Side-chain substitutions in a minibinder designed against LolB

The target was the outer-membrane lipoprotein LolB from Gammaproteobacteria: MLNVIDFLGKAFTAEEDGSFIRTTIEGDEGHGLYSHHIEARNGLWQMNLDGNGVVQTIFLQVDPKSSLPFGLEAGMAPRDVLARFGIPDKKGDEQVNKLLGKYGPWMRFDREAMSIHVEFHADSHLLKQITIMLPEVAP

The starting design was a minibinder of 67 residues: MIKVEPEYEGDKVRAKVEVFNDKGKRIAYVTLLITRKEFEDLLEDVKNLNADPQTYWQRLFELEKRR

Backbone model:
């Protein structure tokens, strides 16, 4: 299994083998903004790359069969994540937006090498998605 | 911080949306072509947002791709 979190901060050099889709992100010629989006065809991960192909953000989708980093497991609730990571640096409650859709509860844990964002399903409050980011691009 | 700048084109709005992190770095930029009602909903969503802006970018990116 490809260990996608090892790519954080590195050039994404995996060979094209049909397992992922690459999309160019339009709109800005900017200053280290995302230029490419990589999406695994199995739906389990996505990455945003800068203009030099360096991985800035990794999204991990939680599925019962997923191997998750940091000792996280499918079926964890907020209490389980807090027990593992301690007090979050930021957090928010679920929210229903008119245009932008439903947003579950979330927590962010800032570490020296990365920021780790976890989002829970709005209805079940079970772990839904893990996002890891270089500290400089964390919200 | 999320900045939204409209350009009105008849009954449509070309909304430029920029997402900045706490360090002032622009981490996202998308352009949406939406109705005036959708623009009003967008402004309300942005004003009331209680989510990490990074996952907010995912919503914006998905919306841009489907428009």

The site spanned a LolB sheet and its flanking loops. The binder's second helix lay across the sheet, its first helix met the target loop from N97 to L100, and its third strand ran beside target D28 and V137. All structures and binding outcomes described here were computed, and none was measured. Each candidate was made from the best design so far, called the parent.

1. The substitution E44D shortened an acidic side chain in the binder's first helix that had no lasting contact with LolB. Predicted binding strength was higher than for the parent. D44 formed a salt bridge with target K98, suggesting that the shorter side chain placed its carboxylate better. Elsewhere, binder R26 and I27 gained backbone hydrogen bonds to target L33 and Y34, while binder D22 lost its salt bridge to target K90. This candidate became the parent.

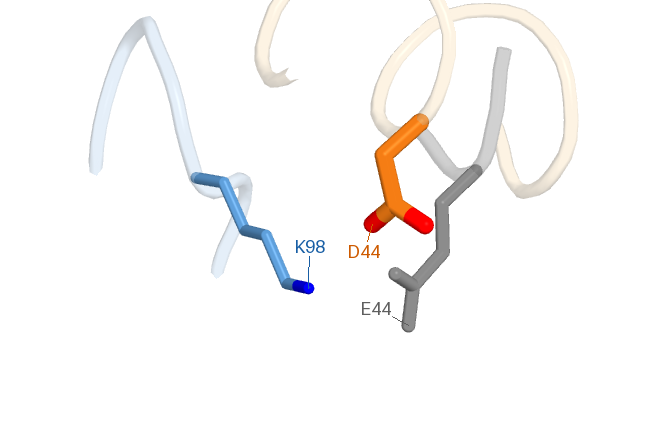
E44D beside target K98, with the old side chain in gray, the new one in orange and the target in blue. In every panel, a dashed line is a polar contact in that particular model; only those that persist from model to model count as bonds in the text.

2. Q54L replaced a glutamine in the second helix that hydrogen-bonded to target Y34 and T57. Judged against the parent, it conferred improved binding in the prediction. The leucine settled against target Y34, V137 and P139, and burying a hydrophobic side chain among these largely nonpolar neighbors probably outweighed the lost hydrogen bonds. Q54L was carried forward.

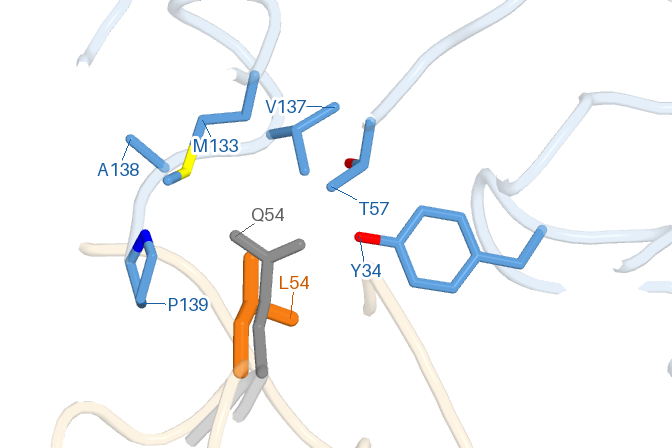
Q54L among target Y34, T57, M133, V137 and P139.

3. L60K put a charge in the second helix, where leucine had rested against target L100. Grafting it onto the parent greatly loosened the modelled grip on LolB. The lysine still touched target L100 and hydrogen-bonded to its backbone, but this apparently could not repay the cost of bringing a charge into a hydrophobic contact. Leucine was retained.

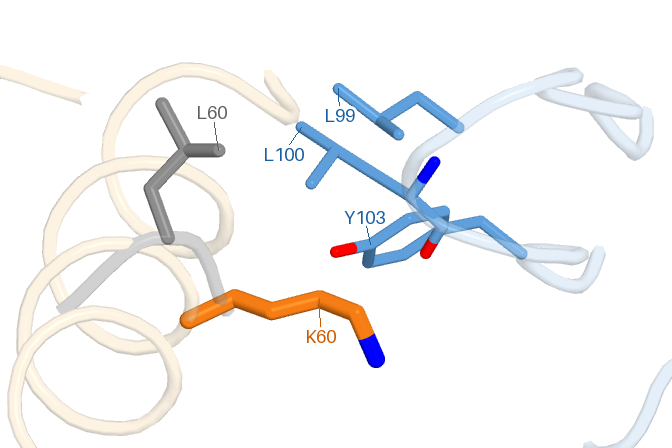
L60K near target L99, L100 and Y103.

4. D45N neutralized a first-helix aspartate that hydrogen-bonded to the backbone of target K98, L99 and L100. Its predicted effect was to weaken binding. The asparagine bonded to target N97 instead, and the backbone bonds disappeared. A carboxylate accepts hydrogen bonds through both oxygens, so it probably suited the loop's run of backbone NH groups better than an amide did. The parent stood.

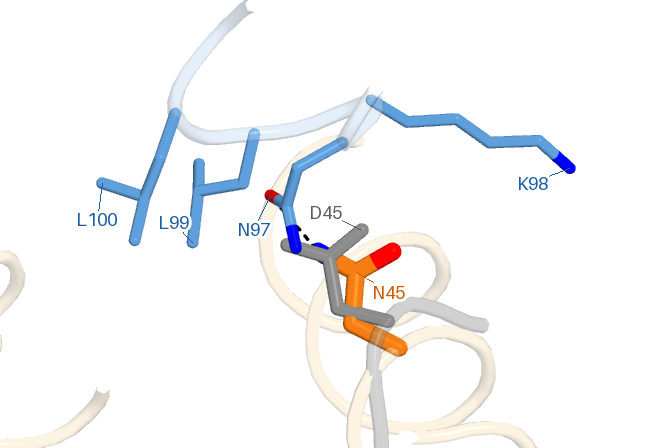
D45N against the target loop from N97 to L100.

5. D41N made the same chemical change one turn earlier, at an aspartate lying against target K98 and L99. Computed binding strength seemed level with the parent's. The asparagine kept both neighbors, which suggested that this position, unlike binder position 45, had little need of a charge. The substitution was not adopted.

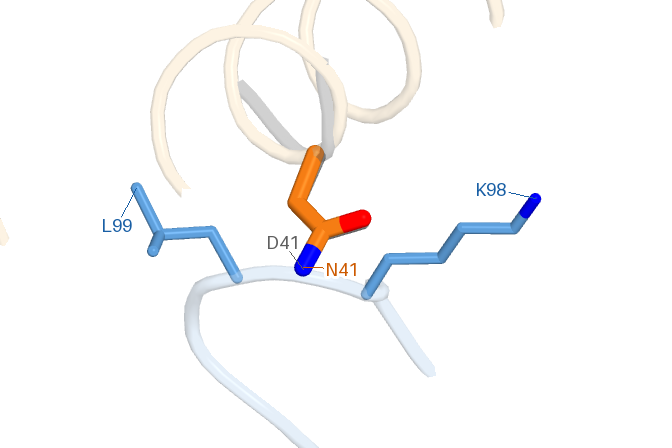
D41N beside target K98 and L99.

6. Y29A+Y56F+F61R altered three aromatic residues. Binder Y29 had touched target E26 and G27, binder Y56 had touched target L100 and Y103, and binder F61 had touched target T23, I25 and H37. Relative to the parent, the set conferred diminished predicted binding and was dropped. A29 kept only target E26, F56 kept both partners, and R61 hydrogen-bonded to target T23 while staying against target H37. This candidate alone could not show which substitution was responsible.

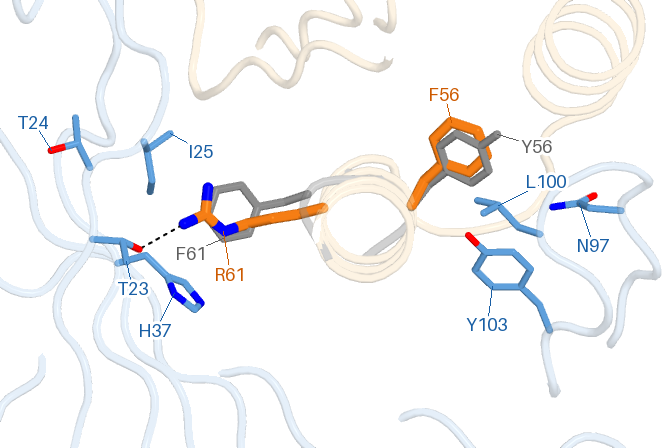
F61R and Y56F with target T23, I25, H37, L100 and Y103.

7. I27M changed a third-strand isoleucine that contacted target L33, V137 and P139 and shared a backbone hydrogen bond with the first of these. Introducing it loosened the parent's predicted grip. Methionine retained only the contact with target V137. The branched isoleucine, which favors strand geometry, may have held this edge of the binder in place better than a flexible chain could, and it stayed in the design.

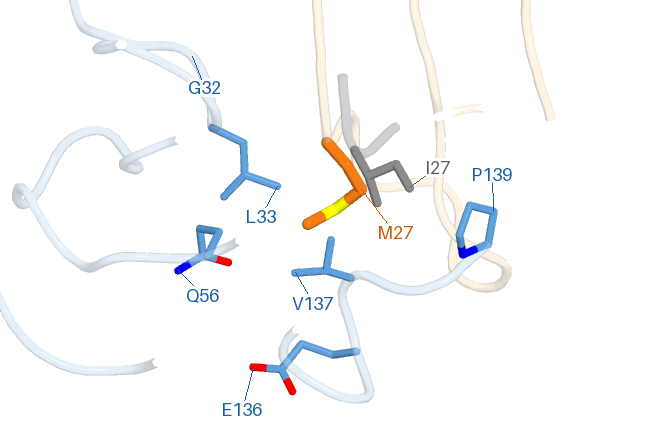
I27M near target L33, V137 and P139.

8. F61R was next made alone, removing the ring that lay against target T23, I25 and H37. Its effect was to leave predicted binding about as it was. The arginine hydrogen-bonded to target H37 and formed a salt bridge with target E39, so polar contacts plausibly made up for lost nonpolar ones. F61R by itself therefore did not account for candidate 6. The parent was unchanged.

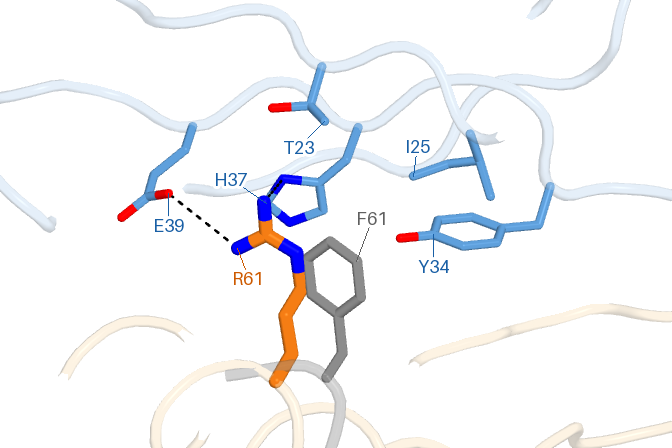
F61R with target T23, I25, H37 and E39.

9. Y29A+D41E+N50D changed the tyrosine beside target E26 and G27, the aspartate beside target K98 and L99, and a loop asparagine hydrogen-bonded to target D93, Q95 and W106. Modelled binding strength appeared similar to the parent's. A29 met target Y34, and E41 preserved the existing contacts. D50 lost the bond to target D93, but its backbone still bonded to target Q95 and W106, which may have helped the binder tolerate the set. None of the three was carried forward.

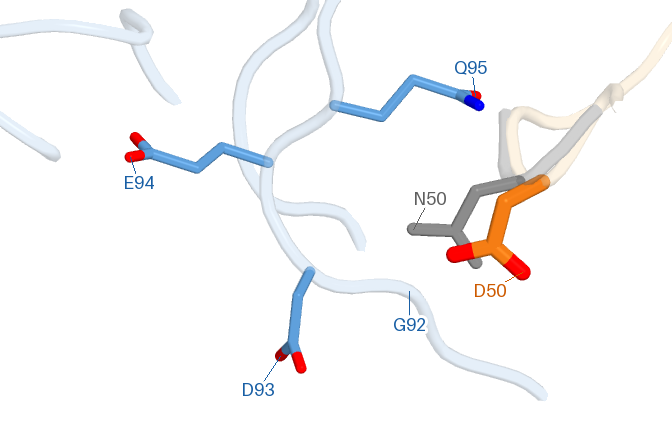
N50D beside the target stretch from G92 to Q95.

10. N50D+A51P+L54Q changed that asparagine again, along with an alanine touching target Y103 and the leucine among target Y34, V137 and P139. Compared with the parent, the combination conferred greatly diminished binding in the model and was discarded. D50 only grazed target Q95, P51 had no stable partner, and binder D52 lost its salt bridge to target R108, although Q54 regained a hydrogen bond to target Y34. Reversing candidate 2 probably cost something, and proline may have distorted the loop, but their shares could not be separated.

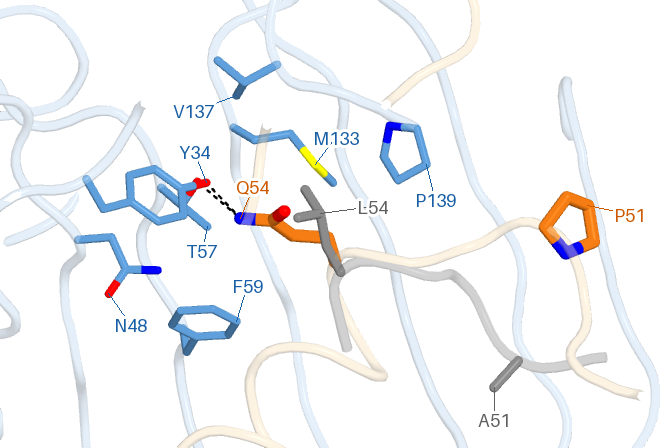
L54Q and A51P with target Y34, T57, M133, V137 and P139.

11. D44P placed proline in the first helix, at the aspartate that contacted target K98. Grafted onto the parent, it sharply loosened the computed grip. P44 made no lasting contact, and neighboring binder D45 lost its hydrogen bonds to the backbone of target K98 and L99. Proline lacks the NH needed for helical hydrogen bonding, so it probably disturbed the turn that presented binder D45. The aspartate was kept.

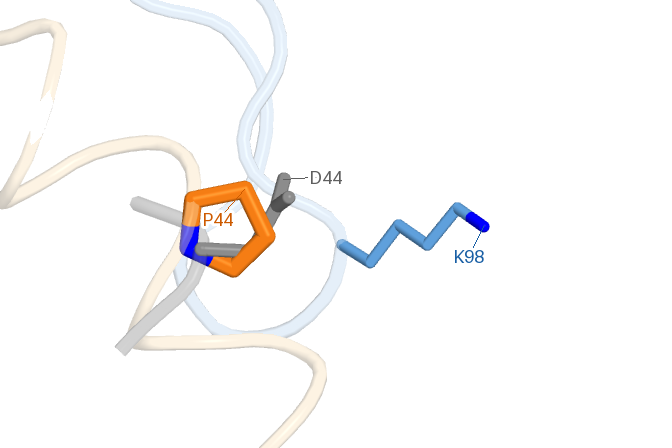
D44P next to target K98.

12. K25Q+N50K+K65S replaced a lysine resting on target L33, the asparagine bonded to target D93, Q95 and W106, and a lysine paired with target E39. Together they strengthened predicted binding. Q25 stayed on target L33, K50 kept its backbone bonds to target Q95 and W106, and S65 had no regular partner. Binder R26 gained a salt bridge to target D28 and a backbone bond to target Y34, perhaps outweighing losses such as the bridge from binder D52 to target R108. No single substitution could be credited, and all three entered the new parent.

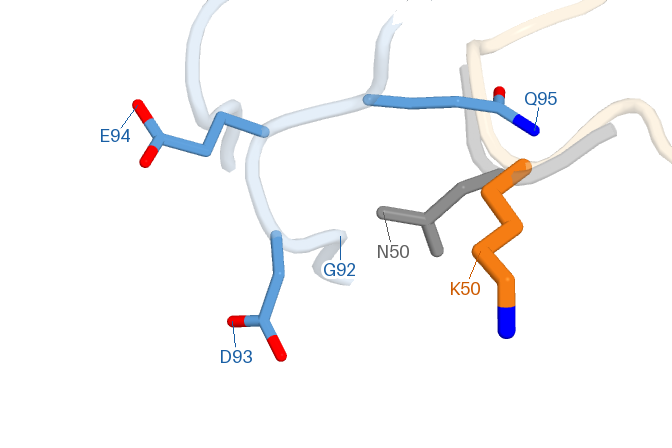
N50K alongside target G92, D93, E94 and Q95.

13. R59L removed a second-helix arginine that lay against target Y103 and formed a salt bridge with target E119, close to the like charge of target K128. Predicted binding strength fell far below the parent's. The leucine touched target L100 instead, the whole binder shifted, and binder R26 lost its links to target D28 and Y34. The arginine's contacts had probably helped to set the binder's orientation, and it was retained.

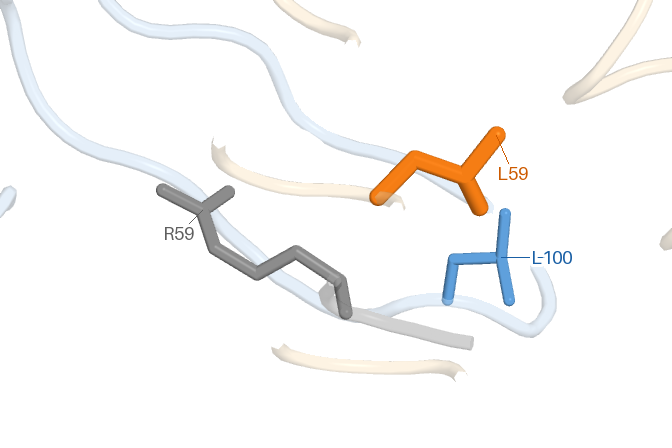
R59L near target L100, with the parent superimposed on the candidate's position.

14. Y29F removed the hydroxyl from a tyrosine that now contacted target D28 and Y34. Judged against the parent, it conferred no appreciable change in predicted binding. The phenylalanine kept both contacts and also reached target E26, so the hydroxyl seemed dispensable. The parent remained in place.

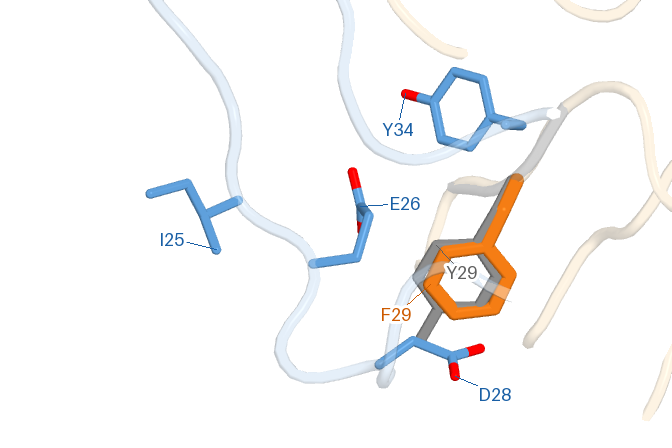
Y29F among target I25, E26, D28 and Y34.

15. Y29A removed the entire ring from the same position beside target D28 and Y34. Making this change left the parent's modelled grip essentially unaltered, and it was not adopted. The alanine touched target Y34 and hydrogen-bonded to it through its own backbone, so the ring also appeared unnecessary. This pointed to Y56F, or to a combined effect, in candidate 6, although the parents differed and Y56F was never made alone.

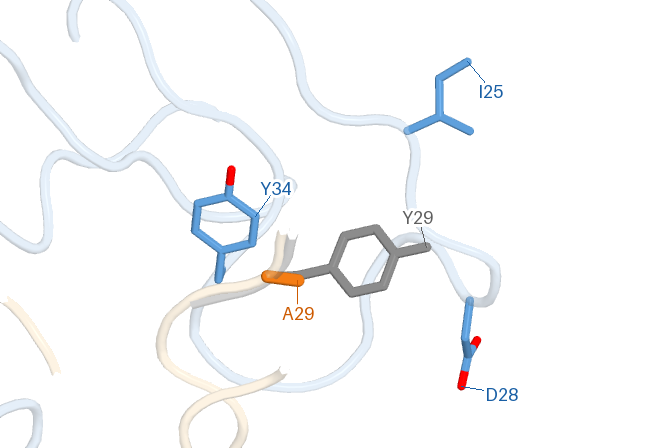
Y29A with target I25, D28 and Y34.

16. L42K+Q58P+F61Y changed a leucine touching target L99, a glutamine hydrogen-bonded to target Q46 and Q129, and the phenylalanine against target T23 and H37. The computed effect was to weaken binding severely, and the set was rejected. K42 contacted target K98 and L99, and Y61 hydrogen-bonded to target T23. P58 still lay against target F59 but lost the glutamine's hydrogen bonds. A proline in the middle of the second helix was a likely cause, though the other substitutions could have contributed.

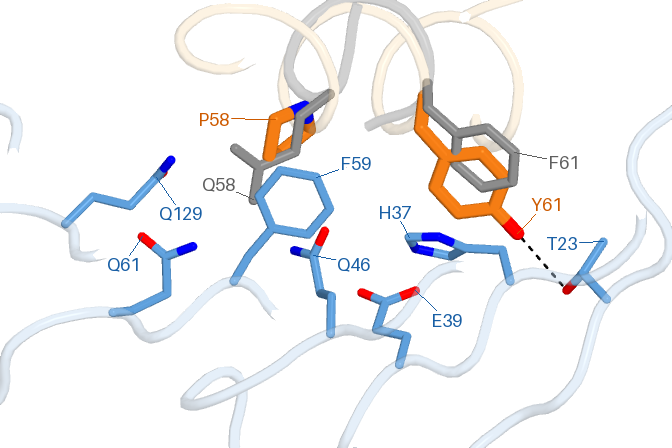
Q58P and F61Y with target T23, H37, Q46, F59 and Q129.

17. R59E reversed the charge of the arginine situated by target Y103, E119 and K128. Expected binding strength was lower than for the parent. The glutamate kept contact with target Y103 and paired with target K128, but now faced the like charge of target E119. Taken with R59L, this suggested that the bridge to target E119 mattered and that pairing with the lysine was an incomplete replacement. The arginine stayed.

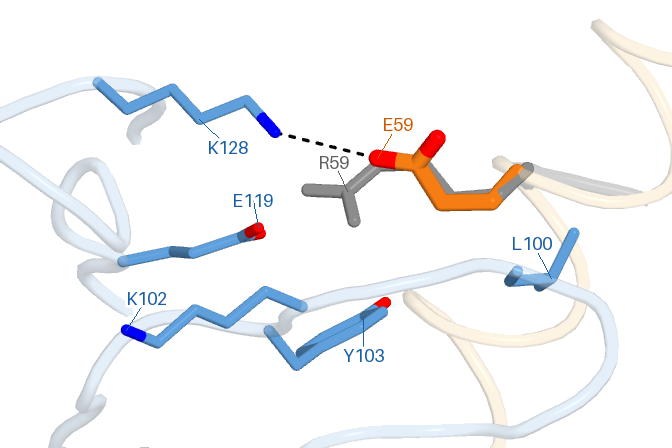
R59E among target Y103, E119 and K128.

The best design overall was candidate 12, which carried K25Q+E44D+N50K+Q54L+K65S relative to the start. It was predicted to bind far better than the starting design, with a confidently modelled interface.

Its sequence was: MIKVEPEYEGDKVRAKVEVFNDKGQRIAYVTLLITRKEFEDLLDDVKNLKADPLTYWQRLFELESRR

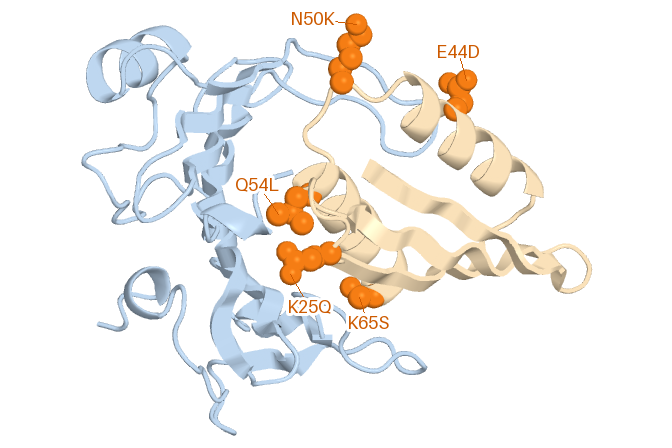
The final complex, with LolB in pale blue, the binder in pale orange and the side chains that differ from the start as orange spheres.

At the LolB loop from N97 to L100, the predictions favored short acidic side chains on an intact first helix, with binder D45 accepting backbone hydrogen bonds and binder D44 pairing with target K98. They favored hydrophobic residues at three other binder positions: leucine over lysine at 60, against target L100; leucine over glutamine at 54, which ended up beside target T57 and F59; and isoleucine over methionine at 27, among target L33, V137 and P139. At binder position 59 they preferred arginine, which reached both target Y103 and target E119.

Binder R26, Y56, W57 and Q58 also lined the modelled interface, though none was varied alone. There was more freedom at binder position 29, which accepted phenylalanine or alanine, at 41, which accepted asparagine, and at 61, which accepted arginine. The predictions argued against neutralizing binder D45, putting lysine in place of binder L60, or removing the positive charge of binder R59. They also disfavored new prolines in the contacting helices or the loop between them, although only D44P was examined in isolation.